Engineer: The target is a Nudix hydrolase domain-containing protein, with this sequence: MAIGIVAAPPHGVLFVERASHLRDHPGQIGLPGGGVDPADGGDPARTALRELREEVGVAPERVTIVGRLPEVSQQVNTFDVTPFVAVIAPGPFTIDGSETAGMFTIPLEFIVSGALRRGTIEFAERLIETYLLDYEGRRVWGLTGRILRSFVEHWHDGKCDLRGAVAAALTDVRRRHA

The starting design is a 64-residue minibinder: NREYYISLRFSDGEEYRFDMSEEEYEEIKERLEEALEENAGRYSEDEVFEDYMEKVLAELGELR

Predicted structure:
């Protein structure tokens, strides 16, 4: 999975919407990418690049990988997910209409400025923490919400230079496309 | 008078409640117990519960 920051103001993070006809998580908003494909040889970086190309039509040459986040999800019957932070050069996007109904961006500043909400799901006397980002009626939650929690934590962590690395990559990419 | 639901409550006090029939509630609860049993020793109960609830809420179409 990739947290892809488009290198054009307002520097939006790219999200995709699942097609409504899908059996699992219909219409759910997430990051580009998903489970591991054997064709990637177990390399999470190759997986992230392949999924950006397949889901939103972003060629690998447009992608600058800035960093890697710790594995966020150990969900039942899912692969371990290693999120990558990337900067995406401006250019066209092409949706794979079979599984992806749409794409949009959420401003980076909105995400890192405290908009991510902590919540609790309760059912049958059980409780679990969850995280929700609500941007203009678009709700990001579940696995993607936990990934965003990790991203925001690292963005503000003084021991991690994620913020500086993103800023440098945005500058370099924008110079190349000015 | 009886209410069968899943609750999602946020720290700011906003709450979502996903009402269902008794039959739906008991089916979801039964499937959860099956999932816990099938995955015992491989995943914690919290991990199984979290994964299952995300699938259920997506199927209900109330939170995307």
């Amino acid at each position: 999975m990739a947290i892809g920051i488009v290198a054009a103001p307002p520097h939006g993070v790219l999200f995709v919407e699942r097609a409504s006809h899908l059996r699992d998580h219909p219409g759910q908003i997430g990051l580009p990418g998903g489970g591991v494909d054997p064709a990637d040889g177990g390399d999470p970086a190759r997986t992230a690049l392949r999924e950006l190309r397949e889901e939103v039509g972003v060629a690998p040459e447009r992608v600058t990988i800035v960093g890697r986040l710790p594995e966020v999800s150990q969900q039942v019957n899912t692969f371990d997910v290693t999120p990558f932070v990337a900067v995406i050069a401006p250019g066209p996007f092409t949706i794979d209409g079979s599984e992806t109904a749409g794409m949009f961006t959420i401003p980076l500043e909105f995400i890192v400025s405290g908009a991510l909400r902590r919540g609790t799901i309760e059912f049958a006397e059980r409780l679990i923490e969850t995280y929700l980002l609500d941007y203009e009626g678009r709700r990001v939650w579940g696995l993607t919400g936990r990934i965003l929690r990790s991203f925001v934590e690292h963005w503000h962590d003084g021991k991690c230079d994620l913020r500086g690395a993103v800023a440098a990559a945005l500058t370099d990419v924008r110079r190349r496309h000015a | 008078n009886r209410e069968y639901y899943i609750s999602l409550r946020f720290s700011d006090g906003e709450e979502y409640r996903f009402d269902m029939s008794e039959e739906e509630y008991e089916e979801i609860k039964e499937r959860l117990e099956e999932a816990l049993e099938e995955n015992a020793g491989r995943y914690s109960e919290d991990e199984v519960f979290e994964d299952y609830m995300e699938k259920v809420l997506a199927e209900l179409g109330e939170l995307r």

Where do they meet?

Analyst: All structures and outcomes here are computed predictions, untested by experiment. The binder's first strand pairs with the target strand running from Arg118 to Glu122. Both binder helices gather around target Phe123, and the second also reaches target Ile121, Ile128, Trp141 and Arg146.

Engineer: The first trial makes Asp51→Asn and Gly61→Asp. True or false: predicted binding changes very little.

Analyst: True, so the starting design remains the running best. Asn51, in the second helix, still touches target Gln75 and Val76 and adds a hydrogen bond to the Gln75 backbone. Loop position 61 makes no lasting contact either way, while binder Leu63 loses target Trp141.

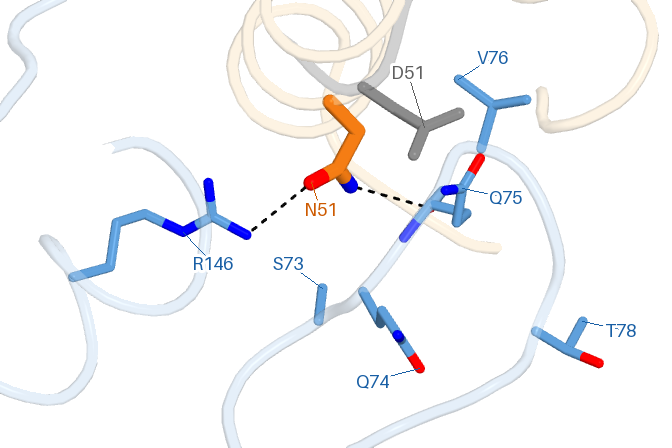
Asp51→Asn near target Gln75 and Val76, with the old side chain gray, the new one orange and target residues blue. Dashes in these pictures mark polar contacts in a single prediction; the text follows the consensus of the predictions, so the two can differ.

Engineer: Would you keep or drop a variant with Glu45→Asp and Asp51→Glu?

Analyst: Either would do, since predicted binding doesn't shift, and the running best stays. Both second-helix changes preserve charge. The shorter Asp45 still forms a salt bridge with target Arg126, and Glu51 trades contact with target Val76 for a hydrogen bond to the Gln75 backbone.

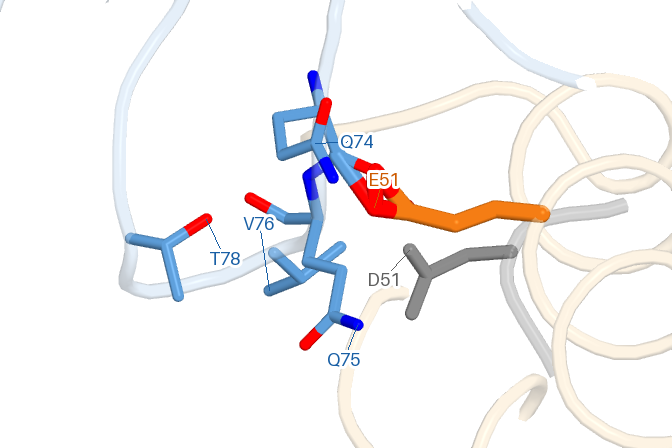
Asp51→Glu beside target Gln75 and Val76.

Engineer: What consequence do Ser11→Asp and Glu54→Met have?

Analyst: Predicted binding becomes stronger, making this the running best. Loop residue Asp11 keeps its backbone pairing with target Arg118 and adds a salt bridge to it. In the second helix, Met54 gives up glutamate's bonds to target Arg146 and the Leu143 backbone, and lies against Ile121 and Trp141. A flexible, nonpolar side chain plausibly suits that greasy patch, but the binder also shifts, and neither change can be credited alone.

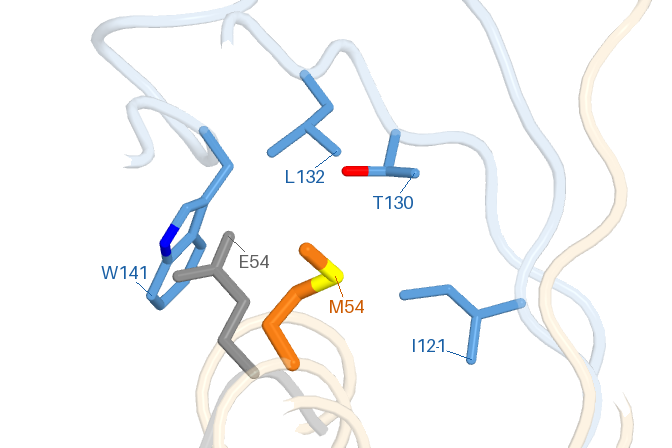
Glu54→Met near target Ile121 and Trp141, with the old binder laid onto the new pose.

Engineer: With Asp46→Leu and Phe49→Tyr, does the binder hold on as well as before?

Analyst: Yes, just as well in the prediction, so nothing carries forward. In the second helix, Leu46 only grazes target Ile128, which aspartate rested against. Tyr49 adds hydrogen bonds to the backbone of target Phe123 and Arg126 but loses packing against Ile121 and Phe123, perhaps an even trade.

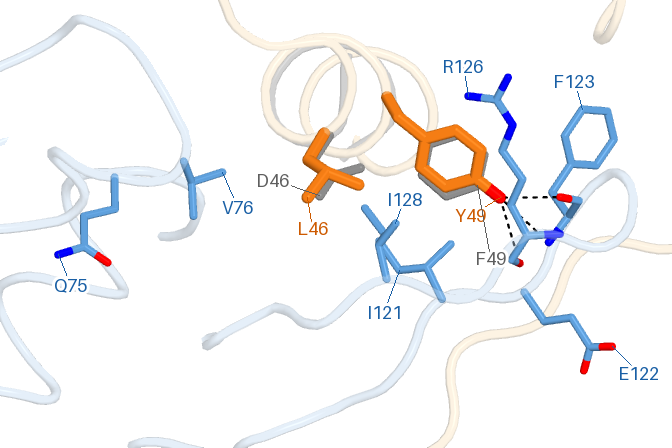
Phe49→Tyr and Asp46→Leu near target Phe123, Arg126 and Ile128.

Engineer: True or false: Tyr5→Arg with Glu50→Ile makes little difference against the running best.

Analyst: False; predicted binding deteriorates, and the pair is dropped. On the first strand, Arg5 only brushes target Glu122, where tyrosine packed and hydrogen-bonded. In the second helix, Ile50 retains nonpolar contacts but cannot reproduce glutamate's hydrogen bonds to target Thr130 and Gly142 or its salt bridge to Arg146. Either loss could matter.

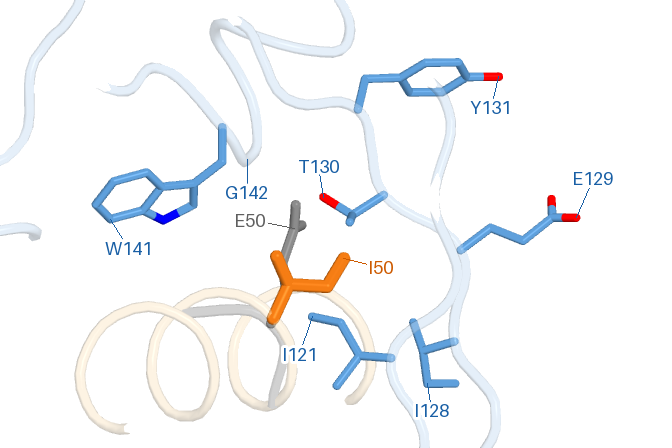
Glu50→Ile among target Ile128, Thr130, Trp141 and Gly142.

Engineer: Keep or drop Arg42→Trp with Asp46→Asn?

Analyst: Predicted binding is about level, so the running best stands. Loop residue Arg42 bridged to target Asp24 but also sat near the like charge of Arg23. Tryptophan removes both attraction and repulsion, which may cancel, and hardly reaches target Gln75 and Val76. Asn46 preserves the contact with target Ile128.

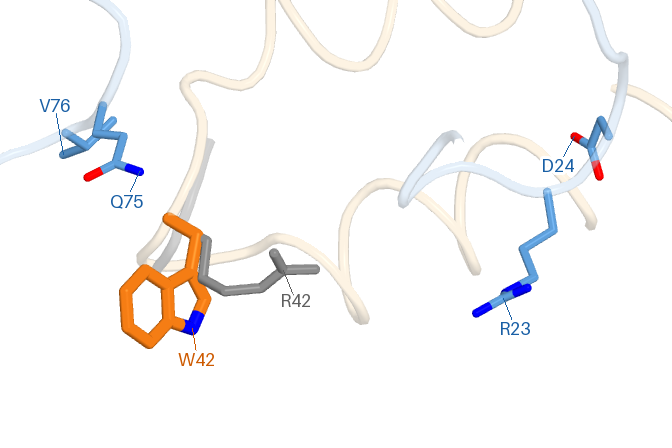
Arg42→Trp with target Arg23, Asp24, Gln75 and Val76.

Engineer: What do Arg9→Ser and Ser44→Gly do to binding?

Analyst: It is predicted to stay much the same, and neither is kept. Position 9 pairs with target Thr120 through its backbone, which serine does as well as arginine. Gly44, in a loop, loses serine's hydrogen bond to target Gln75 at no evident cost.

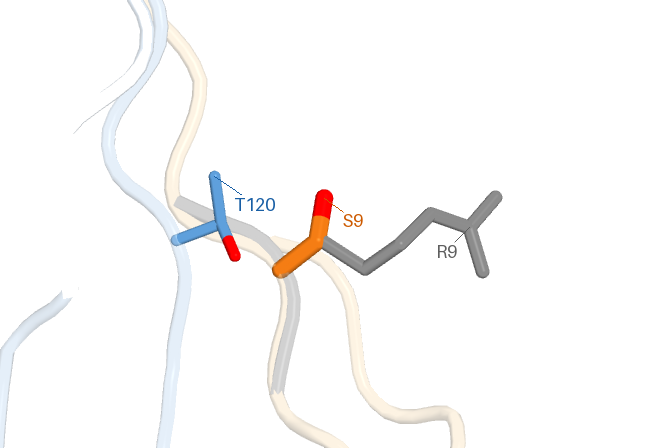
Arg9→Ser opposite target Thr120.

Engineer: Does a variant with Tyr5→Phe and Arg9→Thr hold on as well?

Analyst: Yes, by prediction, though it doesn't displace the running best. Phe5 still lies against target Glu122 without the hydroxyl, suggesting that tyrosine's hydrogen bond is dispensable. Thr9 maintains the backbone pairing with target Thr120.

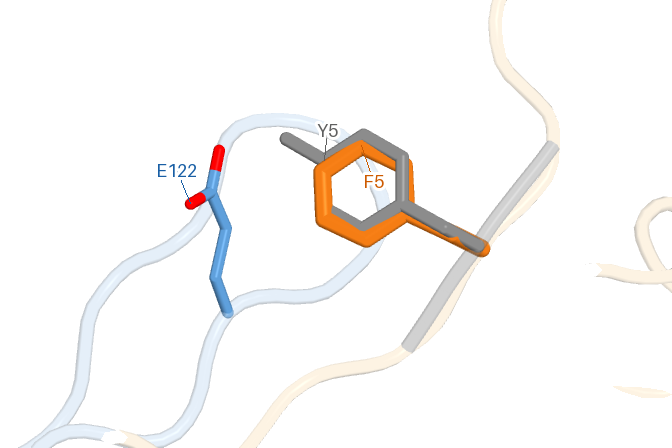
Tyr5→Phe against target Glu122.

Engineer: True or false: Tyr5→Trp with Glu50→His changes binding very little.

Analyst: False; predicted binding weakens, so both are discarded. Trp5 touches target Glu122 much as phenylalanine did. His50 keeps a hydrogen bond to target Thr130 but loses the one to Gly142 and the Arg146 salt bridge. Binder Arg42 and Tyr43 also let go of target Asp24, so the cause is hard to place.

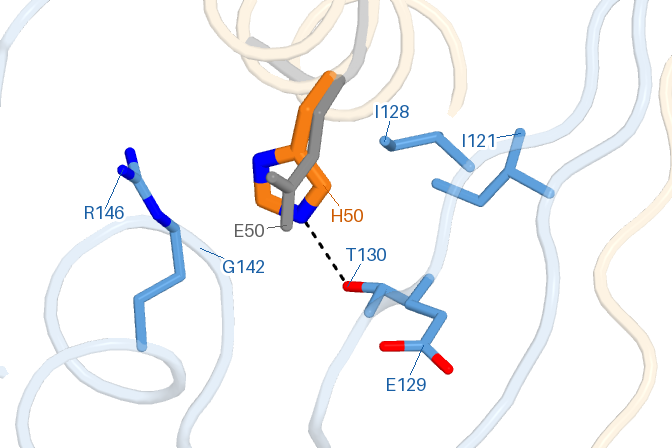
Glu50→His near target Thr130, Gly142 and Arg146, with the old binder laid onto the new pose.

Engineer: Would you keep Leu8→Asn with Leu57→Ile?

Analyst: Drop it; predicted binding suffers. On the first strand, Asn8 exchanges leucine's contact with target Gly119 for one with Ile121 and a hydrogen bond to the Thr120 backbone. Ile57, in the second helix, newly reaches Ile121 too. These gains don't explain the decline, though burying a polar amide in place of leucine could be costly.

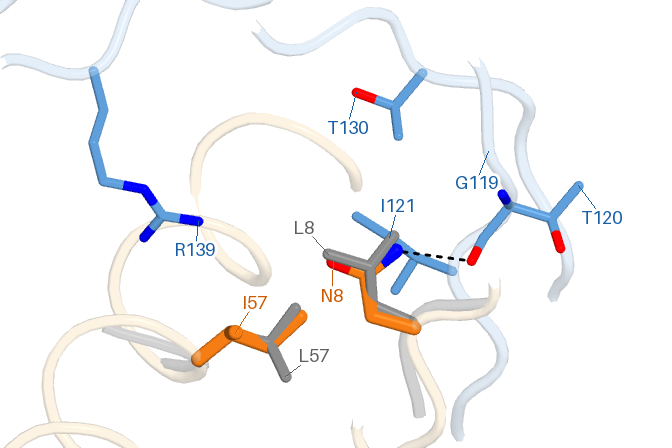
Leu8→Asn and Leu57→Ile near target Gly119, Thr120 and Ile121.

Engineer: What follows from Ile28→Val and Glu47→Leu?

Analyst: No real difference in predicted binding, so the running best is unchanged. Val28, in the first helix, still meets target Phe123. In the second, Leu47 settles against target Gln74, Leu143 and Arg146, where glutamate had little contact, yet the pair brings no clear benefit.

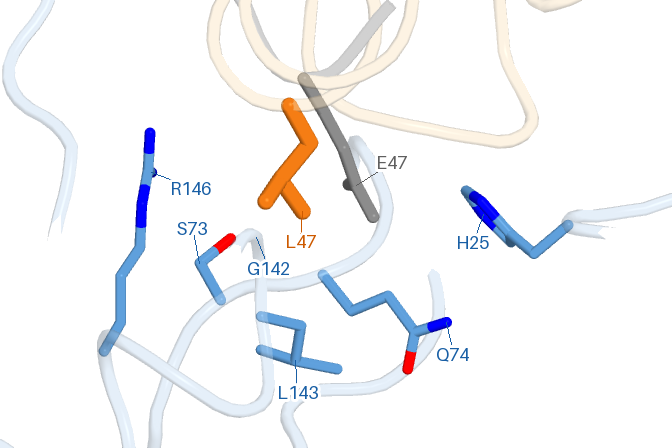
Glu47→Leu near target Gln74, Leu143 and Arg146.

Engineer: Does the binder hold on as well with Glu14→Arg and Lys55→Gln?

Analyst: Yes, and even better in the prediction; this becomes the running best. On the second strand, the charge reversal swaps a salt bridge with target Arg117 for one with Asp134. In the second helix, Lys55 only skimmed target Pro26, whereas Gln55's amide hydrogen-bonds to the backbone of target Arg23 and His25. The binder also repositions, bringing its Leu8 against target Ile121 and Trp141. Any of these may contribute.

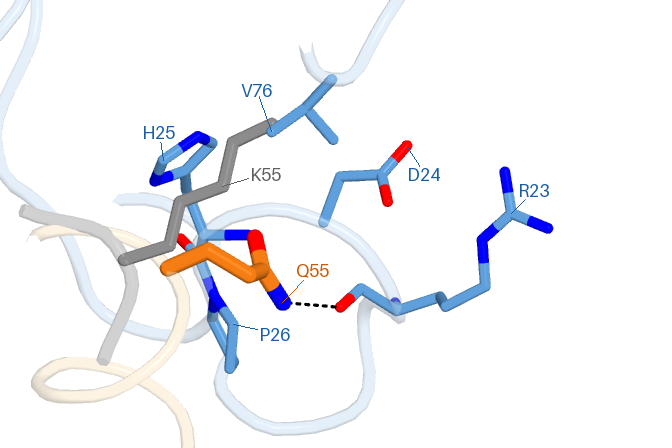
Lys55→Gln beside target Arg23, Asp24 and His25, with the old binder laid onto the new pose.

Engineer: True or false: Phe10→Leu with Glu50→Gln leaves binding about where it is.

Analyst: False; predicted binding falls, and the running best stays. On the first strand, Phe10 spread across target Arg117, Gly119, Thr130, Tyr131, Leu132 and Trp141, while the smaller leucine reaches only Leu132. Gln50 keeps its hydrogen bond to target Thr130 but loses Ile128, Gly142 and Arg146. Binder Leu8 loses its packing too, so the loosening extends beyond the changed residues.

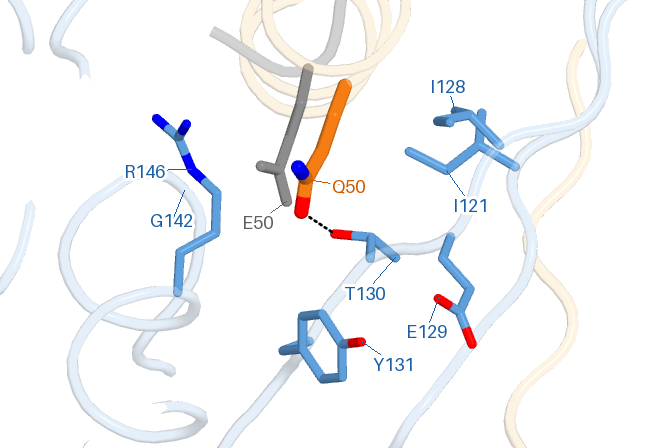
Glu50→Gln near target Ile128, Thr130 and Arg146.

Engineer: Keep or drop Tyr16→Trp with Glu47→Leu?

Analyst: Keep it as the new running best; predicted binding improves. On the second strand, Trp16 touches only target Leu132, where tyrosine also reached Arg139 and Trp141. Leu47 gives up the salt bridge glutamate had by now formed with target Arg146, and rests on Ser73. Those contacts don't explain the gain. Indirect effects might, as binder Leu57 now meets target Trp141 and binder Leu63 meets Arg139. Leu47 appeared earlier without benefit, but in a different setting, so Trp16 can't take sole credit.

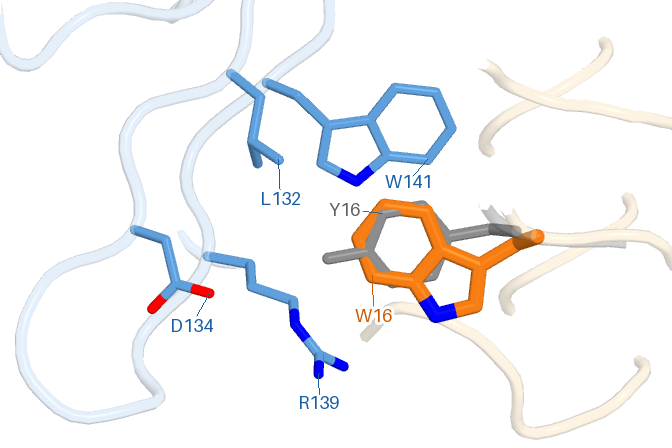
Tyr16→Trp near target Leu132, Arg139 and Trp141.

Engineer: What is the effect of Arg9→Asn and Tyr43→Thr?

Analyst: Predicted binding is essentially unchanged, and neither carries forward. Asn9 preserves the backbone pairing with target Thr120. In the loop, the smaller Thr43 surrenders most of tyrosine's contact with target Ser73, Gln74 and Gln75, suggesting that this contact contributes little.

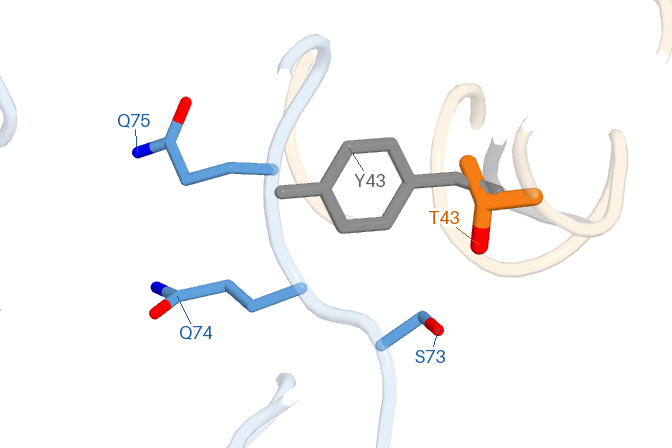
Tyr43→Thr beside target Ser73, Gln74 and Gln75.

Engineer: Does a variant with Arg42→Asp and Asp51→His hold on as well?

Analyst: No, it is predicted to hold on less well and is set aside. Arg42 only grazed target Gln75, and Asp42 has no stable contact. His51 rests against target His25 without aspartate's hydrogen bond, and binder Leu63 loses its contacts with target Arg139 and Trp141. The missing bonds may matter, but so might the charge reversal at 42.

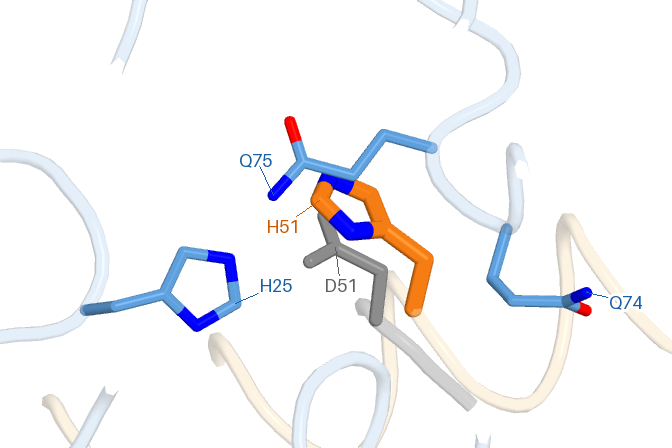
Asp51→His next to target His25.

Engineer: True or false: Tyr5→Phe with Glu50→Gln makes little difference.

Analyst: True in the prediction, so the running best holds. Phe5 again stays against target Glu122. Gln50 loses the salt bridge to target Arg146 but still touches it, and hydrogen-bonds to Thr130 and the Gly142 backbone. The charge therefore seems dispensable here. That casts suspicion on Phe10→Leu in the earlier glutamine trial, although the surrounding design differed.

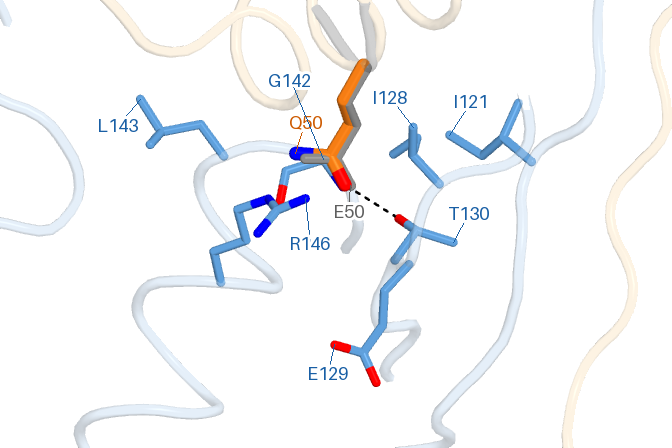
Glu50→Gln among target Thr130, Gly142 and Arg146.

Engineer: Would you keep Asp12→Asn with Lys29→Tyr?

Analyst: Predicted binding doesn't shift, so there is no reason to switch. Loop residue Asn12 touches target Arg117 as aspartate did. In the first helix, Tyr29 covers target Phe123 and Ala124 as lysine did, so the ring appears to add little.

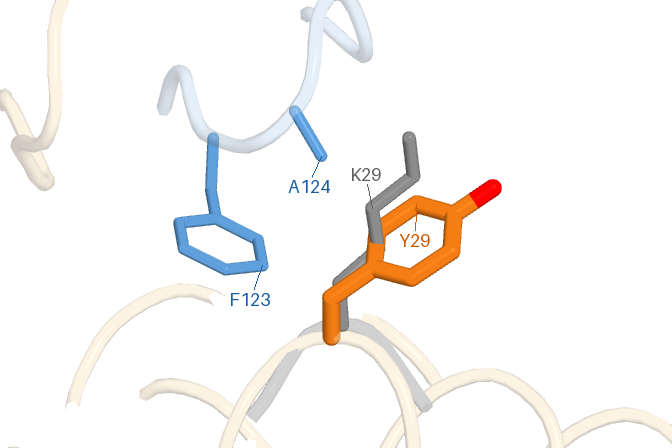
Lys29→Tyr against target Phe123 and Ala124.

Engineer: Which design is best overall?

Analyst: The one carrying Ser11→Asp, Glu14→Arg, Tyr16→Trp, Glu47→Leu, Glu54→Met and Lys55→Gln. It is predicted to bind far better than the start, with a confidently modelled interface. Its sequence is: NREYYISLRFDDGREWRFDMSEEEYEEIKERLEEALEENAGRYSEDLVFEDYMMQVLAELGELR

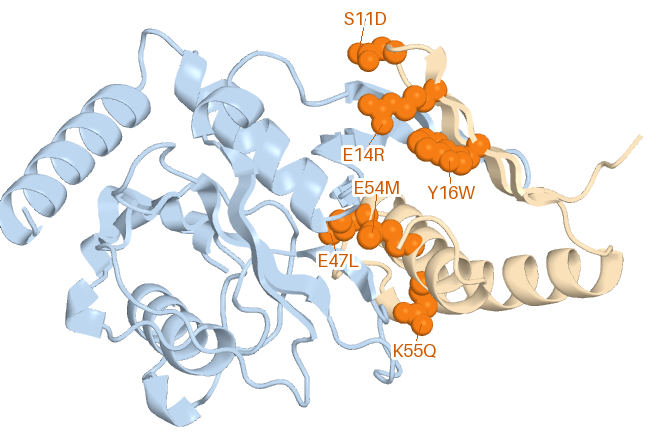
The whole final complex, with the target pale blue, the binder pale orange and side chains that differ from the start as orange spheres.

Engineer: What does this target want from a binder?

Analyst: The predictions favor a strand paired with the target backbone through binder positions 7, 9 and 11, with considerable freedom of side chain at 9. They favor nonpolar cover alongside it: binder Ile6, Tyr25, Ile28, Leu32, Phe49 and Met53 around target Phe123, Leu8, Met54 and Leu57 against target Trp141, and the aromatic Phe10 and Trp16 on target Leu132.

Among polar contacts, they favor binder Asp11 by target Arg117 and Arg118, Arg14 opposite target Asp134, and Asp51 and Gln55 hydrogen-bonding to the target loop around His25. Position 50 suits glutamate, or glutamine in the final design, bonded to target Thr130.

They argue against asparagine at 8, leucine at 10, isoleucine or histidine at 50, and histidine at 51. Each came with a second change, so these are cautions about pairs, and no single residue is proven responsible.